A minibinder for the UPF0342 protein HPY66_3350

A tyrosine, with its broad ring and hydroxyl tip, stands out from a largely helical surface of HPY66_3350, a UPF0342 protein from Bacillota. This surface is the target for a three-helix minibinder of 76 residues. All structures and changes in binding described here are computed, and none is measured.

Target sequence, possibly one domain of the protein: MNPYDIAHQLARTLKDSPEYKEYRELKKVVDADEEKKKIVEDFRKKQYELQTMKAMGQDIGEGEMEKLHYLYNLASMDENIKSLIRAEQRLGQLLTDIYKIIGDALKPEEQI

Starting binder: MSFIEKLSNFLRRYRREALEKGSAKPIPEKQLENMDSAIAMQRNGVVLHEPDPERAMRKLAQLIALADEVERIKNQ

The predicted pose of the binder on its target:
């Protein structure tokens, strides 16, 4: 079986996975409600901003942490948003792990 | 400037200082953990939201390489 056949099998397996199905269904529900969609977007935007600052060694002020906690608490009031956030983490990790397996297999040096 | 560019520049400067001085000021462990967390979040964003497969693969390769560099720094 050549790599293209296996890649298509992997894609079908991923589309049928519980992780992908759960993510797709929750995203549909949340995105259909513009207010919930904005809550998730605001939370993610602040999350990315603060994570980048921390990675660069910048101090995060108490006021910025309070803003993040507020947005998280607002998102947490809705069970579908909470479930979407968790589903995104699970699916994203699964896909990243698959990409890393491929990348590690193709590294030219210092393979063990 | 993107996250990938910012972190890549930071680590490049760190390596340059290490070579020029024979050693570099250690990156605090908490900052290294924050780099790992930020990289993981960026990877999830790419796999979930980047519509162009070629761009997605390129960004993932860059993020994986950054994670590997952080791991090497942790082990020095």
């Amino acid at each position: 079986m050549n790599p293209y056949d296996i890649a298509h099998q992997l894609a079908r397996t991923l589309k049928d996975s519980p992780e992908y199905k759960e993510y797709r269904e929750l995203k549909k529900v949340v995105d259909a409600d513009e207010e919930k969609k904005k809550i998730v977007e605001d939370f993610r935007k602040k999350q990315y901003e603060l994570q980048t600052m921390k990675a660069m060694g910048q101090d995060i002020g108490e006021g910025e942490m309070e803003k993040l906690h507020y947005l998280y608490n607002l998102a947490s009031m809705d069970e579908n948003i909470k479930s979407l956030i968790r589903a995104e983490q699970r699916l994203g990790q699964l896909l990243t792990d698959i990409y890393k397996i491929i990348g590690d297999a193709l590294k030219p040096e210092e393979q063990i | 400037m993107s996250f990938i560019e910012k972190l890549s520049n930071f680590l490049r400067r760190y390596r340059r200082e290490a070579l020029e001085k024979g050693s570099a000021k250690p990156i605090p462990e908490k900052q290294l953990e924050n780099m790992d967390s930020a990289i993981a979040m960026q990877r999830n964003g790419v796999v979930l939201h980047e519509p162009d497969p070629e761009r997605a693969m390129r960004k993932l390769a860059q993020l994986i390489a950054l994670a590997d560099e952080v791991e090497r720094i942790k082990n020095q």

In the starting model, the binder's second helix makes most of the contacts, with the first and third helices on its flanks. Each step mutates the template, meaning the best binder so far, and is compared with it. Mutations always refer to the binder.

Step 1. In which direction does p.Leu7Tyr/p.Gln31Asn/p.Ile64Leu push binding? Leu7 rests against target Met56, Gln31 hydrogen-bonds to the backbone of target Ala55 beside Gly57, and Ile64 grazes target Tyr99 and Lys100. Prediction: steeply downward, so the template stays. No reliable bound arrangement emerges. Asparagine may be too short to reach the backbone, or tyrosine too bulky at position 7, but the effects cannot be separated.

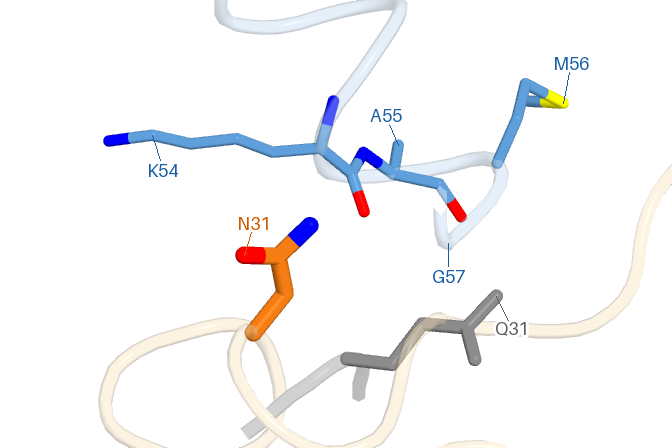
Mutation p.Gln31Asn on the template's pose near target Lys54 to Gly57, with the old side chain gray, the new one orange and the target's residues blue. In every panel, a dashed line is a polar contact in that particular model; the discussion ignores those that don't recur across predictions.

Step 2. Does binding rise after p.Gln42Phe? Gln42, on the second helix, only brushes target Tyr48 and Thr52. Prediction: yes, it rises, and this variant becomes the template. Phe42 packs against target Tyr48. An aromatic ring probably covers the tyrosine's flat face better than a flexible, polar amide does.

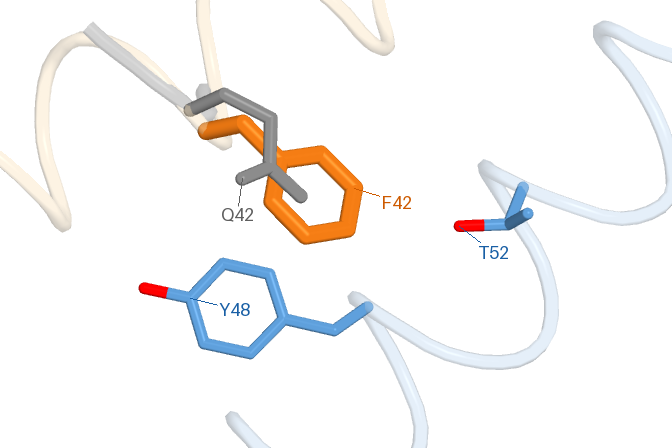
Mutation p.Gln42Phe beside target Tyr48 and Thr52.

Step 3. Following p.Arg43Glu, how does the binder compare with the template? Arg43 lies against target Thr96 and hydrogen-bonds to it. Prediction: it binds far worse, and Arg43 stays. The complex cannot be modelled with confidence. Glutamate is shorter, oppositely charged and unable to donate hydrogen bonds as arginine does, and any of these differences could matter.

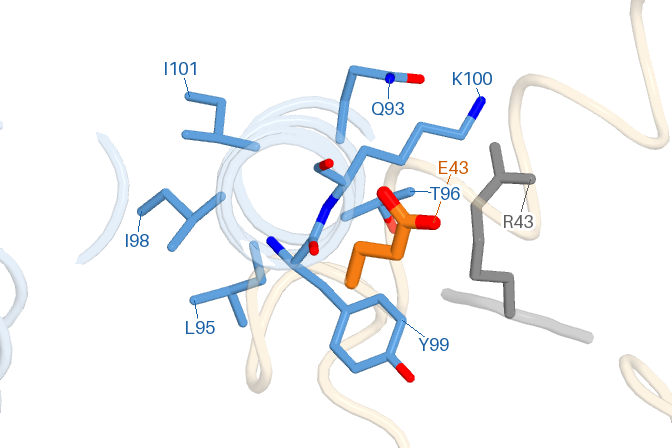
Mutation p.Arg43Glu on the template's pose near target Thr96, Tyr99 and Lys100.

Step 4. Is the binder worse after p.Gln31Tyr? In this template, Gln31 hydrogen-bonds to the backbone of target Ala55 and Met56 and touches Gly57. Prediction: yes, it binds much worse, and the mutation is dropped. Tyr31 still meets target Gly57, but the hydrogen bonds are gone. Glutamine's amide seems to suit the exposed backbone where this target helix ends in a way that a ring cannot copy.

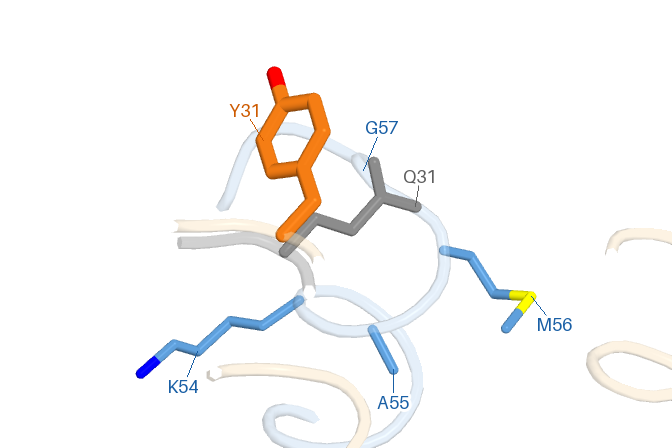
Mutation p.Gln31Tyr near target Ala55, Met56 and Gly57.

Step 5. Does p.Asn34Leu/p.Met41Leu/p.Phe42Leu outperform the template? Along the second helix, Asn34 contacts target Lys54, Met41 lies across target Gln47, Tyr48 and Gln51, and Phe42 meets target Tyr48. Prediction: no, it underperforms badly and is discarded. No trustworthy pose is found. Leucine lacks asparagine's polarity, methionine's reach and phenylalanine's ring, though which loss counts most is unknown.

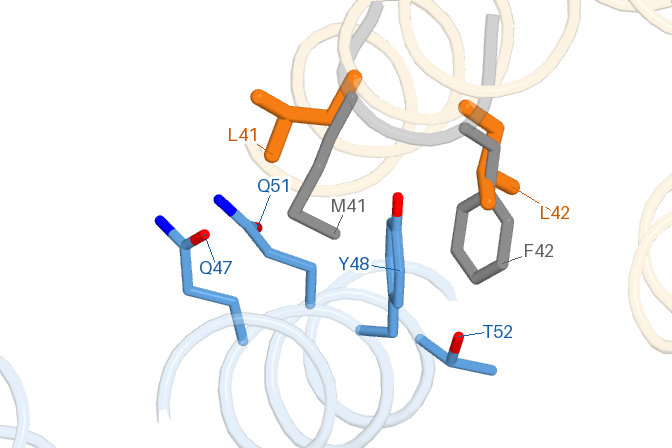
Mutations p.Met41Leu/p.Phe42Leu on the template's pose near target Gln47, Tyr48, Gln51 and Thr52.

Step 6. Does p.Gln31Trp/p.Met57Lys/p.Ile64Leu affect binding? Gln31 bonds to the backbone of target Ala55 and Met56, while on the third helix Met57 skims target Tyr99 and Ile64 packs against it. Prediction: it seems to, as binding improves, and all three mutations enter the template.

Trp31 touches target Gly57 without the hydrogen bonds, and neither Lys57 nor Leu64 holds a lasting contact. Elsewhere, Asn34 gains a hydrogen bond to the backbone of target Lys54, Arg43 settles against target Tyr99, and Asn44 bonds to target Thr96. Binder Val47 loses target Leu95, and binder Leu48 loses target Glu88. A small reseating of the second helix may explain the gain, but no single mutation can take the credit.

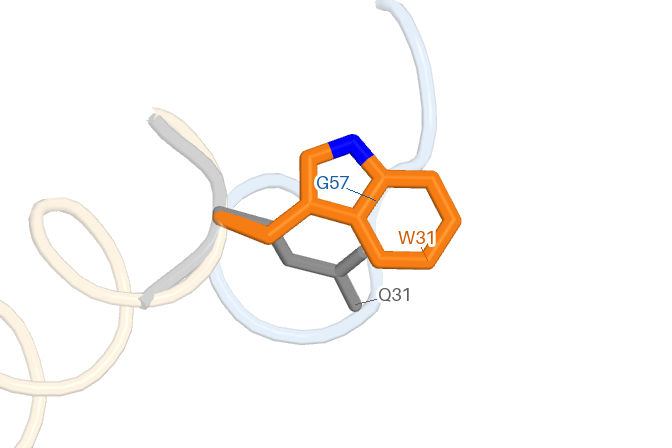
Mutation p.Gln31Trp beside target Gly57, with the old binder laid onto the new pose.

Step 7. Which way does p.Leu7Ile/p.Arg43Tyr/p.His49Trp move binding? Leu7 contacts target Met56, Arg43 contacts target Tyr99, and His49 lies against target Arg44, hydrogen-bonding to it and to target Glu88. Prediction: sharply downward, leaving the template unchanged. The binder's placement becomes uncertain. Tryptophan may be a poor substitute for a compact histidine between charged partners, but either of the other mutations could be responsible.

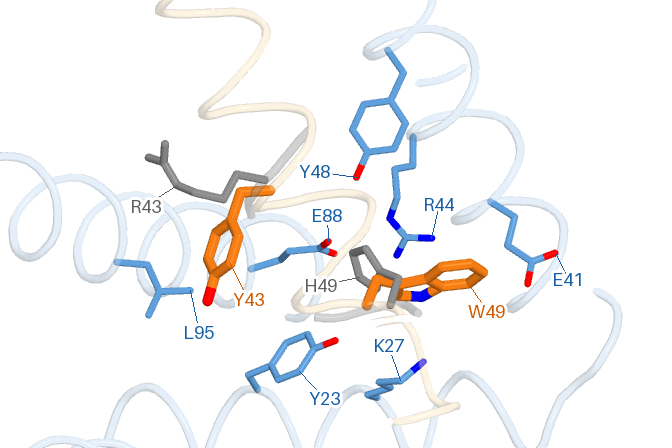
Mutations p.Arg43Tyr/p.His49Trp on the template's pose near target Arg44, Tyr48, Glu88 and Leu95.

Step 8. Does p.Ser37Lys raise binding? Ser37, on the second helix, makes only glancing contact with target Gln51. Prediction: no, it falls a long way, and serine stays. There is no dependable model of the complex. So light a contact does not explain the drop, although a long, charged side chain may simply not fit here.

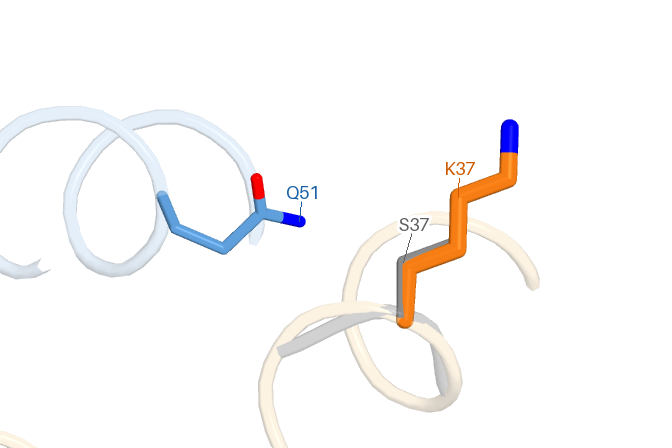
Mutation p.Ser37Lys on the template's pose beside target Gln51.

Step 9. How does p.Asn34Ala compare with the template? Asn34 packs against target Lys54 and hydrogen-bonds to its backbone. Prediction: it binds far worse and is set aside. The variant finds no convincing pose. Alanine gives up both the amide and some reach, so the lost contact with target Lys54 is a likely cause, though the hydrogen bond itself need not be the deciding part.

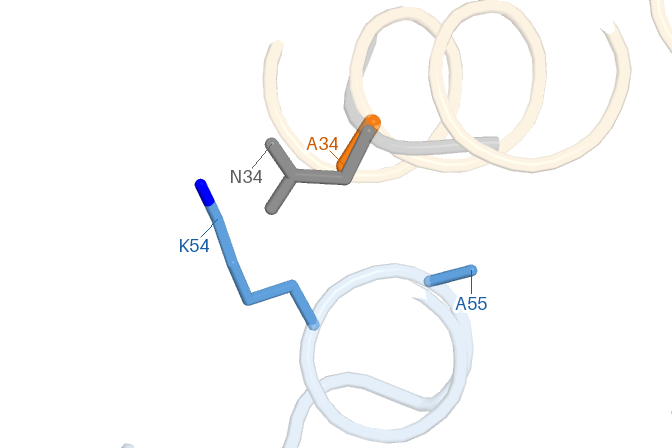
Mutation p.Asn34Ala on the template's pose near target Lys54 and Ala55.

Step 10. Does p.Phe3Trp/p.Ala38Leu/p.Asn44His make a worse binder? Phe3 meets target Thr52, and Ala38 meets target Gln51. Asn44 nestles against target Gly92 and Leu95, hydrogen-bonding to the Gly92 backbone and to Thr96. Prediction: yes, it binds much worse, and none of the mutations is kept. The docking is too uncertain to read. Each replacement is larger than the original, so crowding is plausible, but it cannot be traced to one position.

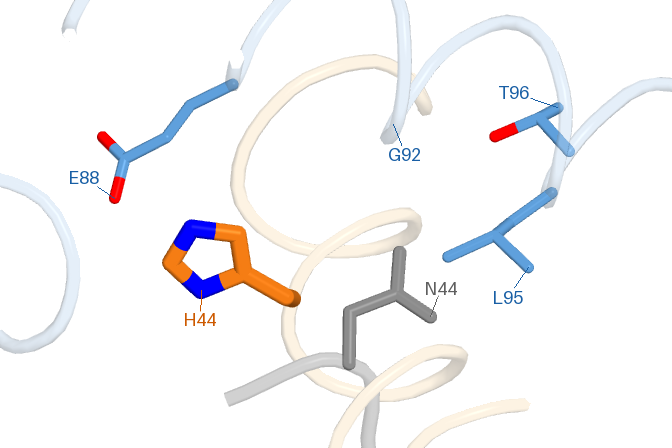
Mutation p.Asn44His near target Glu88, Gly92, Leu95 and Thr96.

Step 11. Is it correct that p.Lys6Gln outperforms the template? Lys6, on the first helix, leans on target Met56. Prediction: no, performance is on par, and Lys6 remains. Gln6 keeps the same contact, which suggests that a slender side chain is enough and the positive charge adds little.

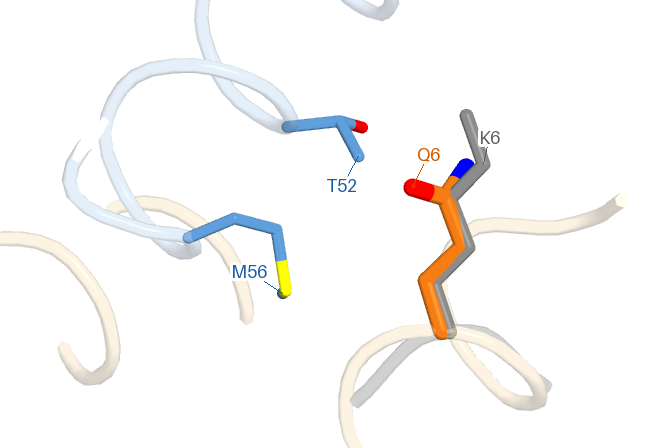
Mutation p.Lys6Gln near target Thr52 and Met56.

Step 12. Does p.Arg43Tyr on its own affect binding? Arg43 lies against target Tyr99. Prediction: it appears to, as binding weakens greatly, and the template stands. No reliable pose results, so this mutation alone could account for step 7. Taken with step 3, it suggests that the position needs arginine's long, flexible, positively charged side chain, even with an aromatic neighbour on the target.

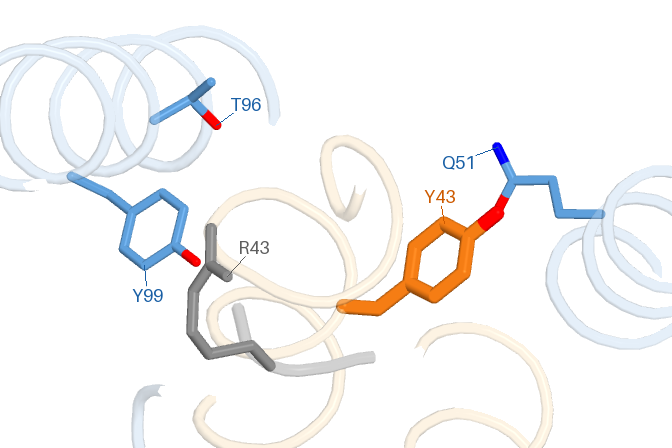
Mutation p.Arg43Tyr with target Gln51, Thr96 and Tyr99.

Step 13. Where does p.Trp31Gln take binding? Trp31 rests on target Gly57. Prediction: upward, and the variant becomes the template. Gln31 keeps that contact and recovers its hydrogen bonds to the backbone of target Ala55 and Met56, which probably drive the gain. Binder Asn34 loses its backbone hydrogen bond to target Lys54, so that bond appears dispensable. Since glutamine beats tryptophan here, the predicted improvement in step 6 points to p.Met57Lys/p.Ile64Leu, whose separate contributions are unresolved.

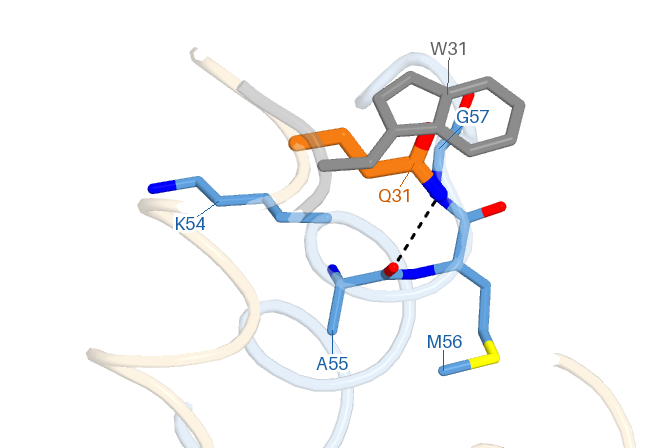
Mutation p.Trp31Gln near target Lys54, Ala55, Met56 and Gly57.

Step 14. Does binding rise with p.Leu7Met/p.Gln31His/p.Arg43Leu? Leu7 touches target Met56, Gln31 bonds to the backbone of target Ala55 and Met56, and Arg43 meets target Tyr99. Prediction: no, it falls steeply, and the variant is dropped. The binder shifts position, and none of the new residues keeps a stable contact. Losing Gln31 and Arg43 together is a likely cause, given the earlier single mutations, while the effect of Met7 is unknown.

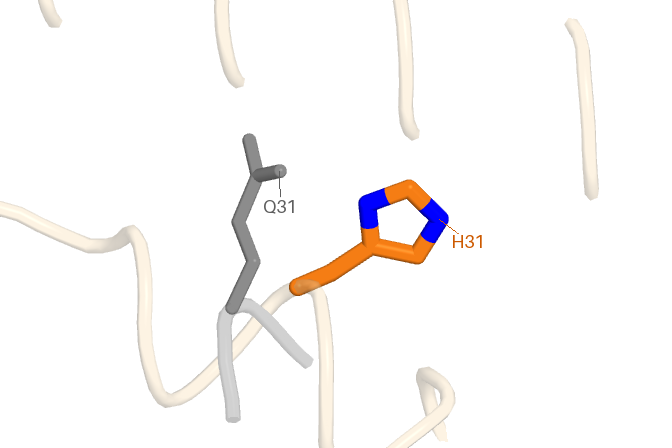
Mutation p.Gln31His, with the old binder laid onto the new pose and no target residue close enough to draw.

Step 15. After p.Glu71Gln, how does the binder compare with the template? Glu71, on the third helix, has no persistent contact with the target. Prediction: it binds comparably, and Glu71 stays. Gln71 makes no lasting contact either, so the charge at this outlying position probably matters little.

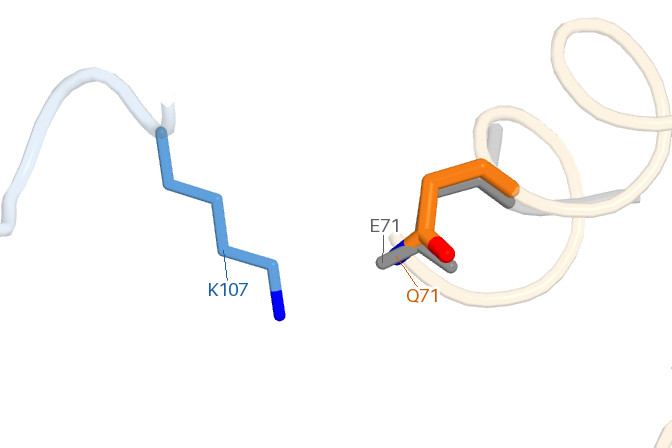
Mutation p.Glu71Gln near target Lys107.

Step 16. Is the binder any worse for p.Phe42Tyr? Phe42 packs against target Tyr48. Prediction: no, it binds about the same, and Phe42 is retained. Tyr42 preserves the packing and adds hydrogen bonds to the backbone of target Tyr48 and to Thr52, while binder Glu71 gains a salt bridge to target Lys107. The ring seems to be what counts. The new polar contacts may only repay the cost of shedding water.

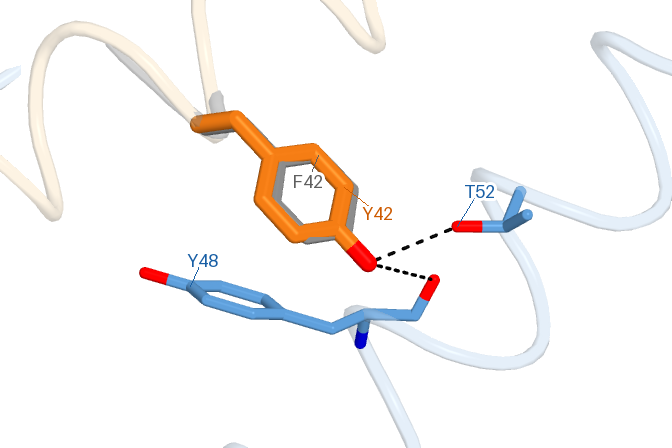
Mutation p.Phe42Tyr beside target Tyr48 and Thr52.

Step 17. Does p.Lys6Phe beat the template? Lys6 now only grazes target Thr52 and Met56. Prediction: no, it underperforms and is not kept. Phe6 touches the same residues just as lightly, so the contacts do not explain the loss. A greasy ring left largely exposed may suit this edge less well than lysine or glutamine.

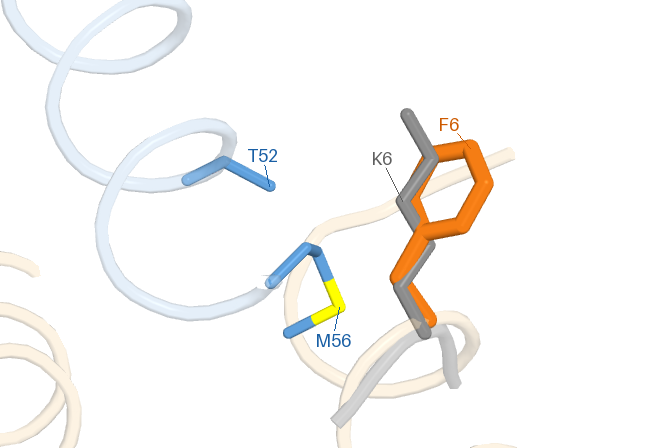
Mutation p.Lys6Phe near target Thr52 and Met56.

Step 18. Does p.Phe10Ile change binding? Phe10, on the first helix, brushes target Met56. Prediction: it does not appear to, and the template stays. Ile10 packs more fully against that methionine, as does binder Lys6. Either hydrophobic side chain seems adequate at position 10, and closer contact brings no clear return.

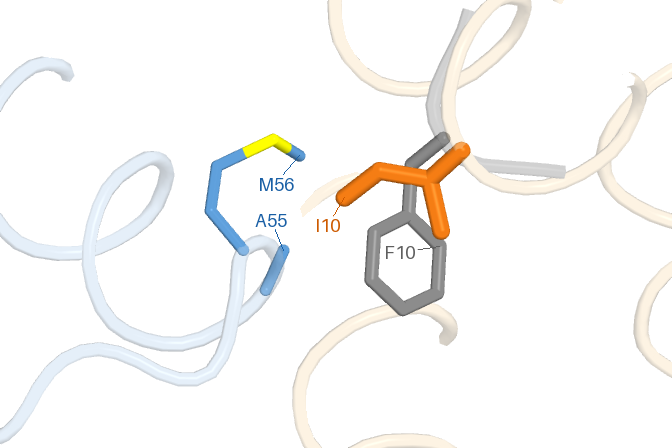
Mutation p.Phe10Ile near target Ala55 and Met56.

Step 19. In which direction does p.Met35Tyr push binding? Met35, on the second helix, covers target Ala55. Prediction: downward, so Met35 remains. Tyr35 still meets target Ala55, binder Lys6 and Phe10 pack against target Met56, and binder Leu48 gains a backbone hydrogen bond to target Tyr23. However, Gln31 loses its hydrogen bond to target Met56 and its contact with Gly57. The rigid ring probably displaces this neighbour, at a cost the new contacts do not cover.

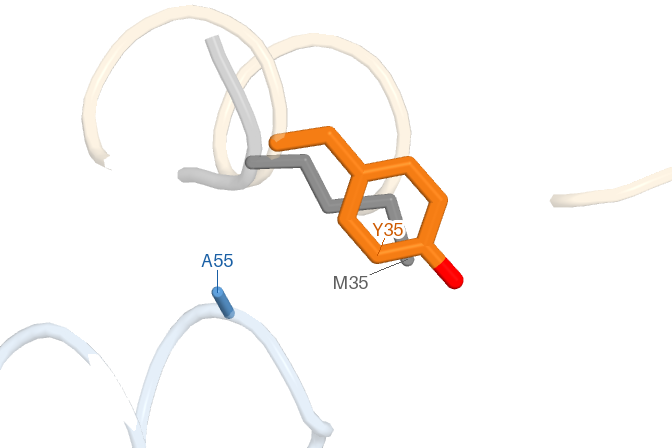
Mutation p.Met35Tyr beside target Ala55.

The best design overall is the template from step 13, which differs from the start by p.Gln42Phe/p.Met57Lys/p.Ile64Leu. It is predicted to bind far better than the starting binder, with a confidently modelled interface.

Final binder: MSFIEKLSNFLRRYRREALEKGSAKPIPEKQLENMDSAIAMFRNGVVLHEPDPERAKRKLAQLLALADEVERIKNQ

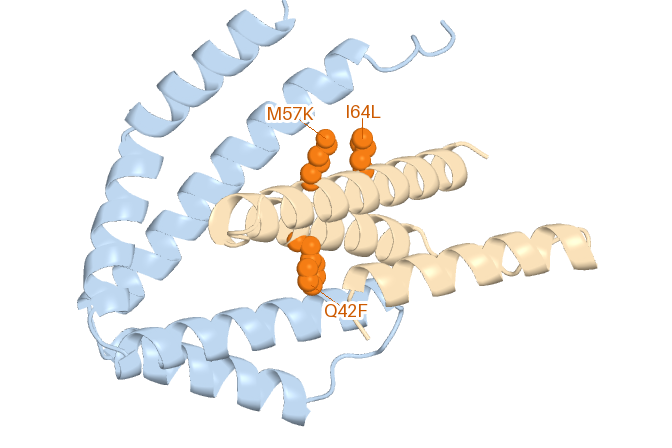
The whole final complex, with the target pale blue, the binder pale orange and the side chains that differ from the start as orange spheres.

Against this target, the predictions favor an interface carried by the binder's second helix. They favor an aromatic ring at position 42, either phenylalanine or tyrosine, against target Tyr48, and glutamine at 31 to hydrogen-bond to the backbone of target Ala55 and Met56. They also favor asparagine at 34 beside target Lys54, flexible methionine at 35 over target Ala55, small serine at 37, and arginine at 43 against target Tyr99.

Other binder contacts are sensible to preserve, although none is tested alone. Phe3 and Leu7 cover target Thr52 and Met56, Ala38 and Met41 meet target Gln51, and Leu48 packs against target Leu91 and Leu95. Asn44 hydrogen-bonds to target Gly92 and Thr96, and His49 to target Glu88. On the third helix, the predictions favor Lys57 and Leu64 as a pair, despite their lack of lasting contacts.

There is some freedom at the edges, where Gln6, Ile10 and Gln71 each leave predicted binding about level. The predictions argue against rings at binder positions 6, 31 and 35, alanine at 34, lysine at 37, and glutamate or tyrosine at 43. They give no reward for extra contacts as such, especially ones that loosen Gln31's hold on the target's backbone.